The starting design is a 68-residue minibinder that lays two helices across the β-strands of its target, serine protease Do from Luteimonas. The target sequence used here may be a single domain of that protein.

Target: MRKTLLALGLALATLPAFAAQPLVPGKAVQGRLQASDRPSDRGGRSHDYSLRLRQGQLVVITARSEDFDPVLLVFGGDGELLAENDDHENGSTNAAVVMTAPETGTYTVRVNSLPMGDGHLGDYTLRAVVLEDN

Starting design: QSLAEIRRQYRAFKVLYEDLGGPDSVDQVASAFREGEQPLADYFASLFRNVPEAELDAEFERYLARQQ

Here is the predicted structure of the unmutated complex.
Amino acid sequence: MRKTLLALGLALATLPAFAAQPLVPGKAVQGRLQASDRPSDRGGRSHDYSLRLRQGQLVVITARSEDFDPVLLVFGGDGELLAENDDHENGSTNAAVVMTAPETGTYTVRVNSLPMGDGHLGDYTLRAVVLEDN
Amino acid sequence: QSLAEIRRQYRAFKVLYEDLGGPDSVDQVASAFREGEQPLADYFASLFRNVPEAELDAEFERYLARQQ
């Protein structure tokens, strides 16, 4: 009992409601932004995902939604913004990023919504593909 | 840019082209590339617009051969 209470207390304290879910390269994630999710800087909502990359790997990331206009951001392990894509000027319901990992480590992939008149919540698909090339 | 890197960027373009719905997405695909790679991404956009899908790889390899 006492060891269980201690472990539970510590784990809950270190795993906030917005903990990044791991992305598996090649496997699409079906997500949903809700009003209870973390606010974005731009009046929408935000989800974070984690992705392990090795230095030099090329990654392709896509987010698709019919419900809102997604914005993709990628941060390095020190919190540096490495890539951002906002396709609203093109009238697209998609976002995409191509980048080469500058260092081995865990990257944060963030999906933000932008308010587009009527919507900033709803379903999206997120996918990362790592290209191994010789 | 090395030839190997150009080839890898071409493959990245193909992945995005397929994920974003093909021909109508070409300009969006190009815009996903970083600013320093934009001239190459613009070349790929032109290639994917003007060359039949079955011939893309062959035309790209001819381009690579010209880059030395």

On the binder's first helix, Val15, Leu16 and Leu20 cover target Val60, Thr62, Asn94, Ala96, Val98 and Val129. Flanking them, Arg11 and Asp19 form salt bridges with target Asp133 and Arg127, respectively. On the second helix, Ala32 and Phe33 rest against target Ala96 and Val98, while Gln28 adds hydrogen bonds.

All structures and effects described here are computed predictions, not measurements. Each step mutates the template, the best design so far, and mutations carry forward only if the step improves on it.

With leucine in place of Ala12 and arginine in place of Leu20, the target is predicted to be engaged far worse than by the template. Originally, Ala12 grazes a hydrophobic patch around target Val60, and Leu20 lies against target Thr62 and Asn94. The variant has no reliable placement on the target, and either added bulk or added charge could be responsible.

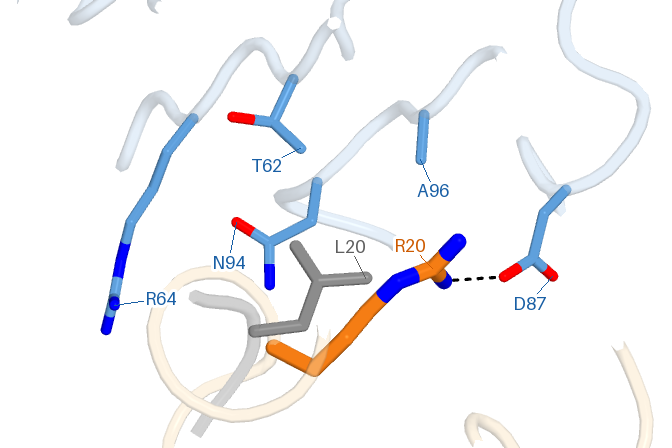
Arginine (orange) in place of Leu20 (gray), with target Thr62, Arg64 and Asn94 among the residues in blue. Each close-up shows one of several predicted models, with close polar atoms joined by dashes; the text follows the consensus of the predictions, so the two can differ.

In models of the complex, the variant with histidine in place of Arg8 and tryptophan in place of Leu16 binds far less favorably than the template. Arg8 hydrogen-bonds to the backbone of target Gly56, while Leu16 fits against target Val60, Ala96 and Val98. No dependable arrangement emerges after mutation. Tryptophan may be too large here, although its effect is not isolated.

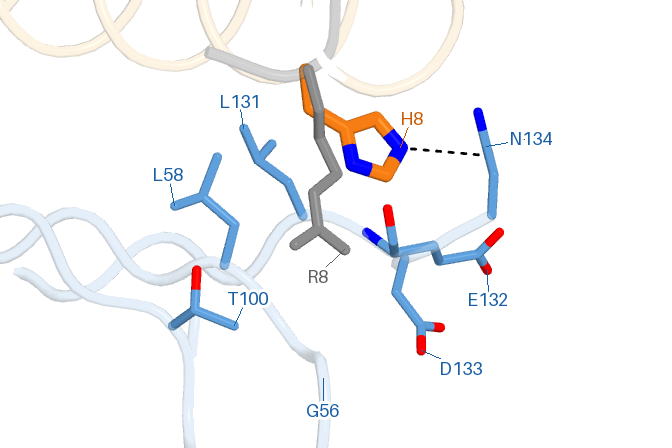
Histidine in place of Arg8, with target Gly56, Leu58 and Asp133.

Computed binding is essentially unaltered with methionine in place of Arg7 and isoleucine in place of Ala12, so the template stays. Neither residue at position 7 holds a target contact. Ile12 reaches target Leu58, Val60 and Val98, but the binder shifts, and Arg8 loses its bond to target Gly56. The gains and losses may cancel.

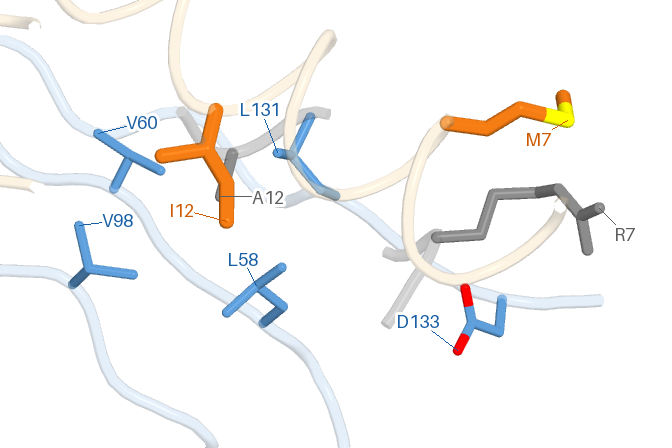
Isoleucine in place of Ala12 and methionine in place of Arg7, with target Leu58, Val60 and Val98.

For methionine in place of Ala12 and tryptophan in place of Arg34, the predicted binding outlook is negative. Met12 settles against target Val60, Val98 and Leu131, while position 34, on the second helix, gives up a faint contact with target Val98. The binder again shifts, separating Arg8 from target Gly56 and Leu16 from target Ala96.

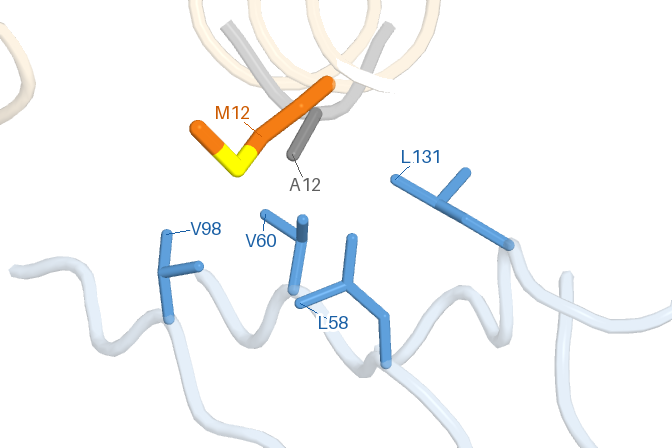
Methionine in place of Ala12, with target Val60, Val98 and Leu131.

Carrying lysine in place of Leu16, the modelled complex appears far less stable than with the template. The binder can no longer be placed with confidence. Leucine covers nonpolar target Val60, Ala96 and Val98, where lysine would probably have to shed its surrounding water without finding a partner for its charge.

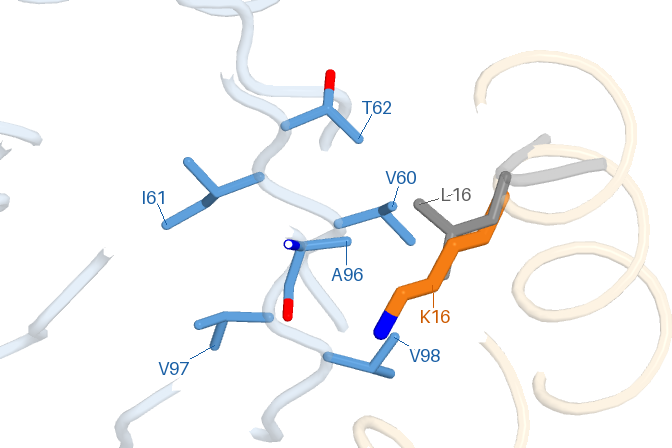
Lysine in place of Leu16, with target Val60, Ala96 and Val98.

With lysine in place of Arg11 and glutamine in place of Asp19, the target is predicted to be engaged about as well as by the template, which is retained. The salt bridges to target Asp133 and Arg127 both disappear. Gln19, however, hydrogen-bonds to target Thr62, and binder Ala12 and Ala32 gain nonpolar contacts, which may compensate.

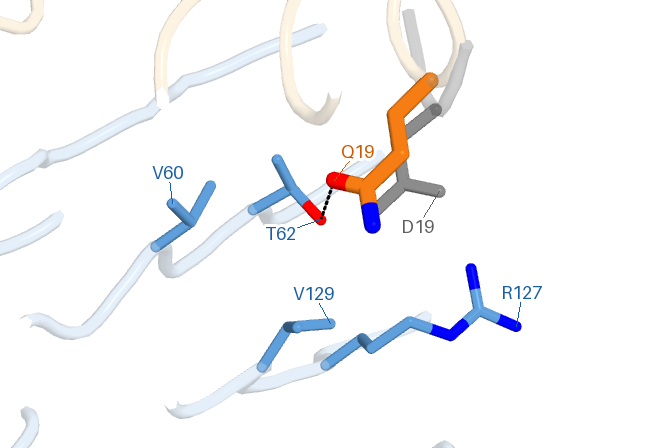
Glutamine in place of Asp19, with target Thr62 and Arg127.

In the modelled complex, the variant with phenylalanine in place of Asp19 binds much less favorably than the template. The ring lies against target Thr62 and Arg64, but the salt bridge to target Arg127 is gone and Val15 leaves target Val129. Unlike glutamine, phenylalanine offers no side-chain hydrogen bond in exchange, a plausible drawback on this polar surface.

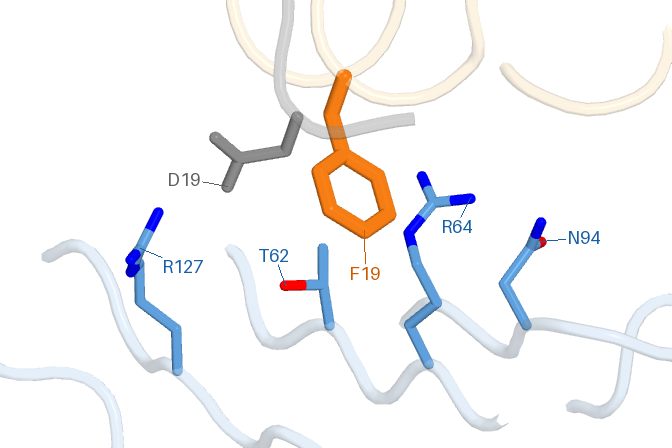
Phenylalanine in place of Asp19, with target Thr62, Arg64 and Arg127.

Much weaker binding is computed for tyrosine in place of Gly21 and serine in place of Gln28. In the loop between the helices, Tyr21 turns a marginal contact with target Arg64 into close packing and a hydrogen bond. Ser28, however, seems too short to keep glutamine's bonds to target Asp87 and Asn94. Losing glycine's backbone freedom could also contribute.

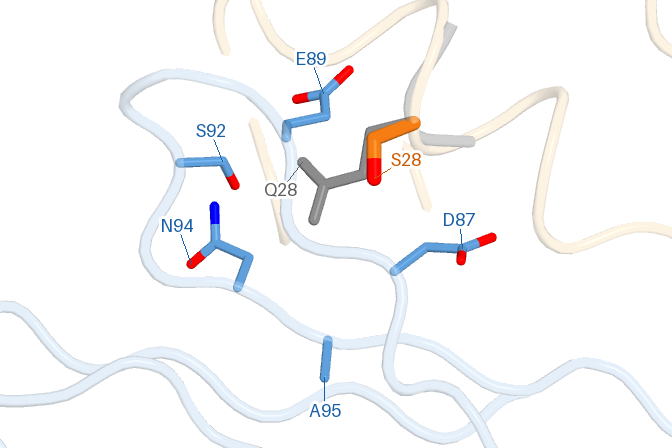
Serine in place of Gln28, with target Asp87 and Asn94.

The predicted binding outlook is positive for threonine in place of Arg8 and leucine in place of Ser31, and this variant becomes the template. Thr8 trades arginine's bond to target Gly56 for hydrogen bonds to target Asp133 and the Glu132 backbone, and it nestles against target Leu58 and Leu131. Binder Arg11 and Ala12 also gain packing, though Leu16 leaves target Ala96 and Ala32 loses its backbone bond to target Val98. Ser31 only skims target Asp87, and Leu31 makes no lasting contact. The contacts thus point to threonine, with its methyl and hydroxyl groups, but neither mutation is tested alone.

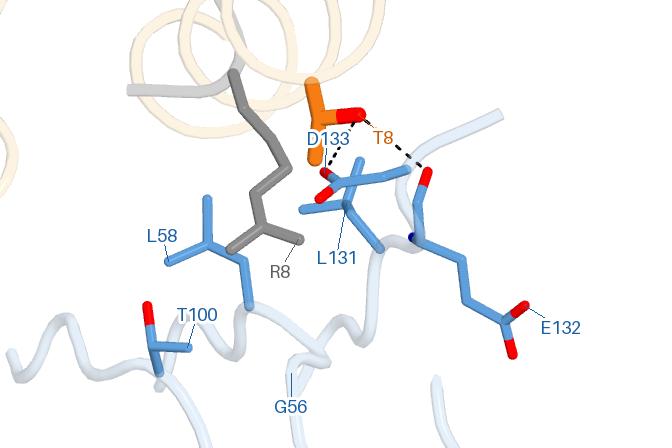
Threonine in place of Arg8, with target Leu58, Leu131, Glu132 and Asp133.

Carrying aspartate in place of Thr8 and arginine in place of Gly36, the predicted complex appears much less stable than with the template. Asp8 loses threonine's contacts with target Leu58 and Glu132 and brings negative charge to an acidic stretch, which may repel it. On the second helix, Arg36 gains contacts with target Val98 and Met99, but its own effect is unknown.

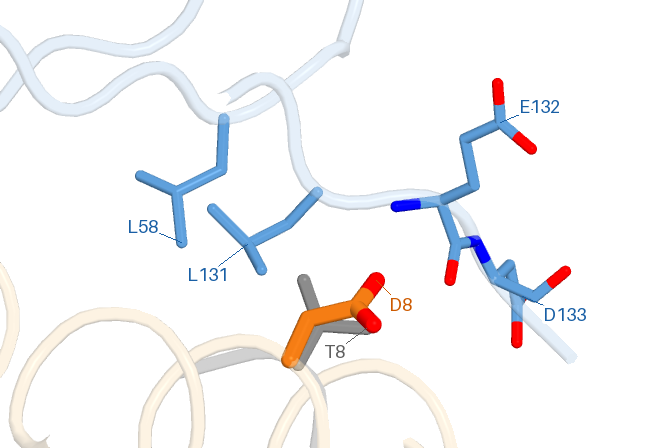
Aspartate in place of Thr8, with target Leu131, Glu132 and Asp133.

With methionine in place of Leu16 and glutamate in place of Asp19, the target is expected to be engaged worse than by the template. Met16 regains target Ala96 and Val98, whereas Leu16 now rests only on target Val60. Glu19 keeps the salt bridge to target Arg127 but lacks the hydrogen bond that Asp19 makes to target Thr62 in this template, so length may matter alongside charge.

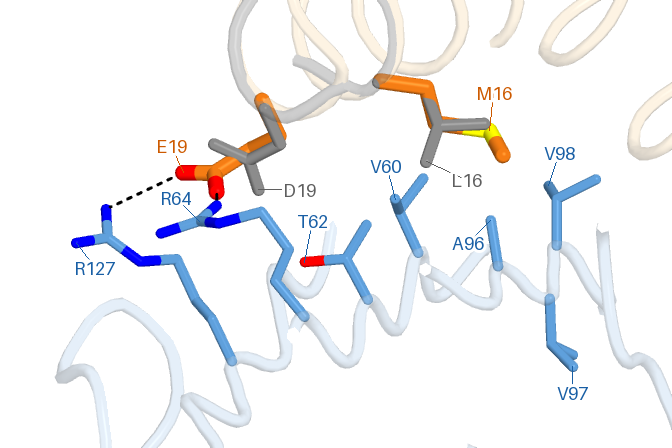
Glutamate in place of Asp19 and methionine in place of Leu16, with target Val60, Thr62 and Arg127.

In models of the complex, the variant with asparagine in place of Asp19 binds far less favorably than the template. Though similar in size, Asn19 keeps neither the salt bridge to target Arg127 nor the hydrogen bond to target Thr62. Binder Gln38 also loses a bond to target Thr100. Together with the glutamine and phenylalanine results, this suggests that position 19 needs at least one polar side-chain link.

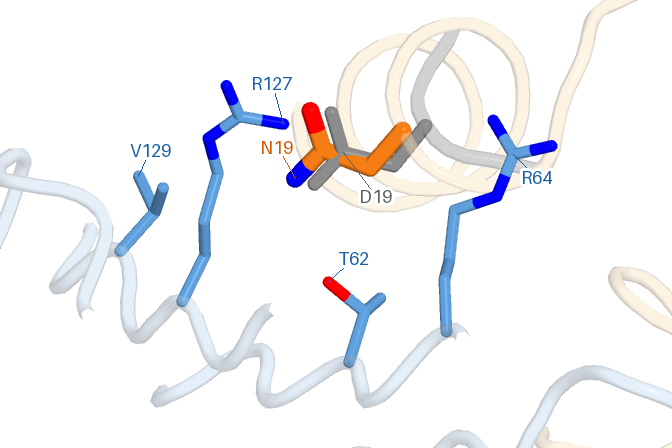
Asparagine in place of Asp19, with target Thr62, Arg64 and Arg127.

Computed binding is far weaker with histidine in place of Leu16. Whereas leucine sits against target Val60, this variant yields no trustworthy placement. A rigid, polar ring probably suits this nonpolar surface poorly.

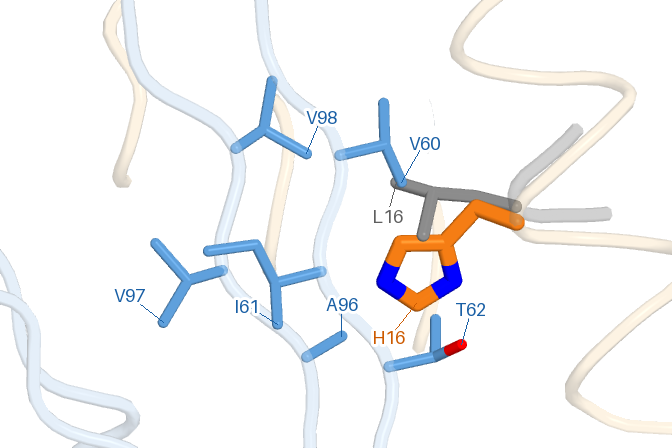
Histidine in place of Leu16, with target Val60, Ala96 and Val98.

For isoleucine in place of Ala4, the computed binding outlook is negative. Near the start of the first helix, Ala4 touches target Asn134, and isoleucine extends that contact to target Asp133. Elsewhere, Gln38 loses contact with target Val98. These small changes do not clearly explain the decline.

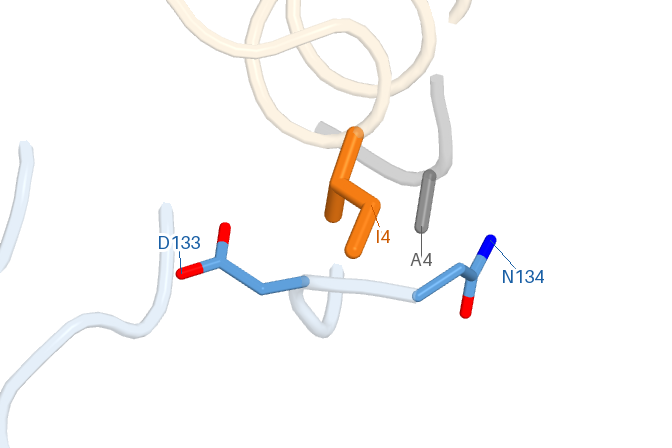
Isoleucine in place of Ala4, with target Asp133 and Asn134.

Carrying lysine in place of Leu20, the modelled complex appears far less stable than with the template. Lys20 abandons target Thr62 and only brushes target Asn94, while Val15 loses target Val60 and Val129. Despite contacts gained elsewhere, the result suggests that leucine's branched, uncharged side chain helps seat this end of the first helix.

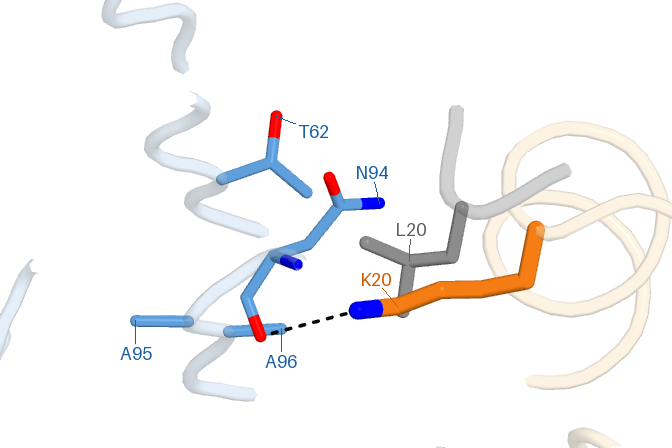
Lysine in place of Leu20, with target Thr62 and Asn94.

With serine in place of Leu16 and glutamate in place of Gln38, the target is predicted to be engaged worse than by the template. The small Ser16 hardly reaches target Val60, and neighboring Val15 loses that contact too. In the loop after the second helix, Glu38 adds a hydrogen bond to the backbone of target Thr100 but leaves target Val98. Reduced hydrophobic coverage is a likely cost.

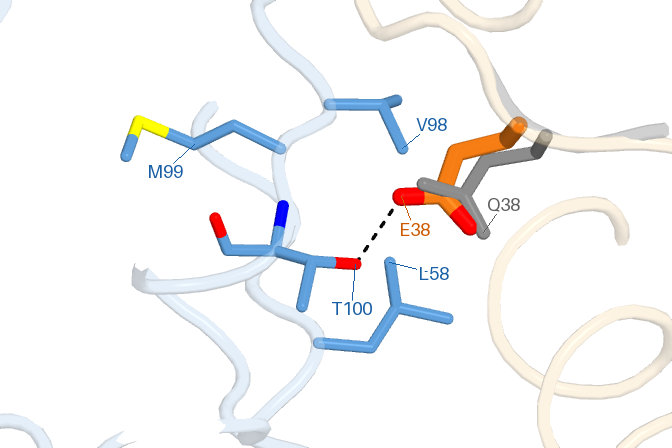
Glutamate in place of Gln38, with target Leu58, Val98 and Thr100.

In the modelled complex, the variant with glutamine in place of Glu35 binds more favorably than the template and replaces it. On the second helix, Glu35 has no persistent target contact, and Gln35 merely skirts target Glu84 and Asp86. Arg11 loosens from target Leu131. Direct contacts explain little, but removing a negative charge near two acidic residues plausibly relieves repulsion.

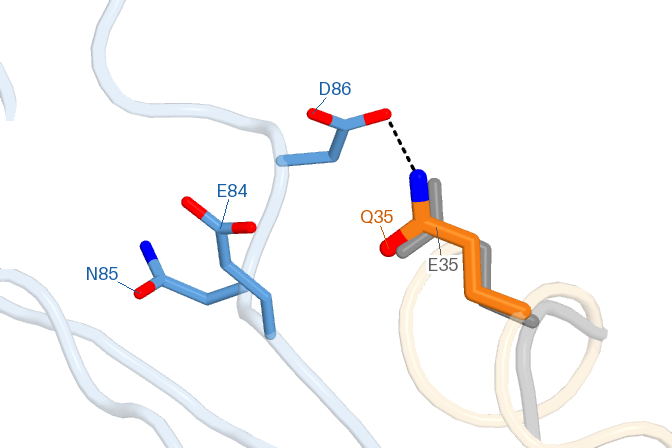
Glutamine in place of Glu35, with target Glu84, Asn85 and Asp86.

Far weaker binding is computed for asparagine in place of Arg11 and leucine in place of Ala12. Position 11 only grazes target Leu131 before and after. Leu12 exchanges alanine's contact with target Leu58 for target Val60, Val98 and Leu131, while Thr8 loses target Leu58 and its bond to the target Glu132 backbone. The larger side chain may push Thr8 out of position, though asparagine, a poor helix former, could share responsibility.

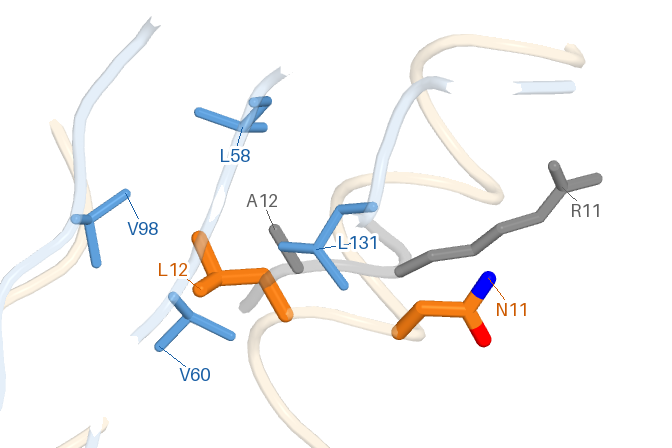
Leucine in place of Ala12 and asparagine in place of Arg11, with target Leu58, Val60, Val98 and Leu131.

The best design overall carries threonine in place of Arg8, leucine in place of Ser31 and glutamine in place of Glu35. It is predicted to bind far better than the starting design, and its interface is modelled with confidence.

Final design: QSLAEIRTQYRAFKVLYEDLGGPDSVDQVALAFRQGEQPLADYFASLFRNVPEAELDAEFERYLARQQ

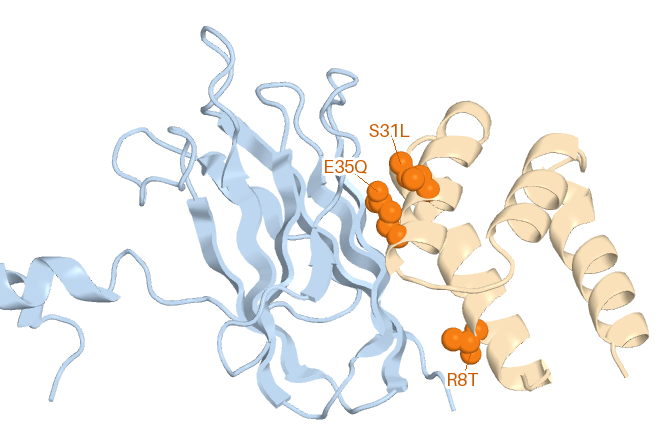
The whole final complex, with the target pale blue, the binder pale orange and side chains that differ from the start as orange spheres.

For this target, the predictions favor a binder with a closely fitted hydrophobic center and a polar rim. Binder Val15, Leu16, Leu20, Ala32 and Phe33 supply the center, over target Val60, Thr62, Ala96, Val98 and Val129. Leucine is preferred at positions 16 and 20, while lysine at either, or histidine at 16, is strongly disfavored. Alanine suffices at position 12, where larger residues, always tested with a second mutation, add contacts without an overall gain.

At the rim, the predictions favor aspartate at binder position 19, linking target Thr62 and Arg127, and strongly disfavor asparagine or phenylalanine there. The favored design also keeps Gln28 and Gln38 hydrogen-bonded to target Asn94 and Thr100, and sets a compact Thr8 against target Leu58, Leu131 and Glu132, although the evidence for these three comes from paired mutations. Negative charge appears best avoided where the binder faces acidic target residues, at position 35 and possibly at position 8.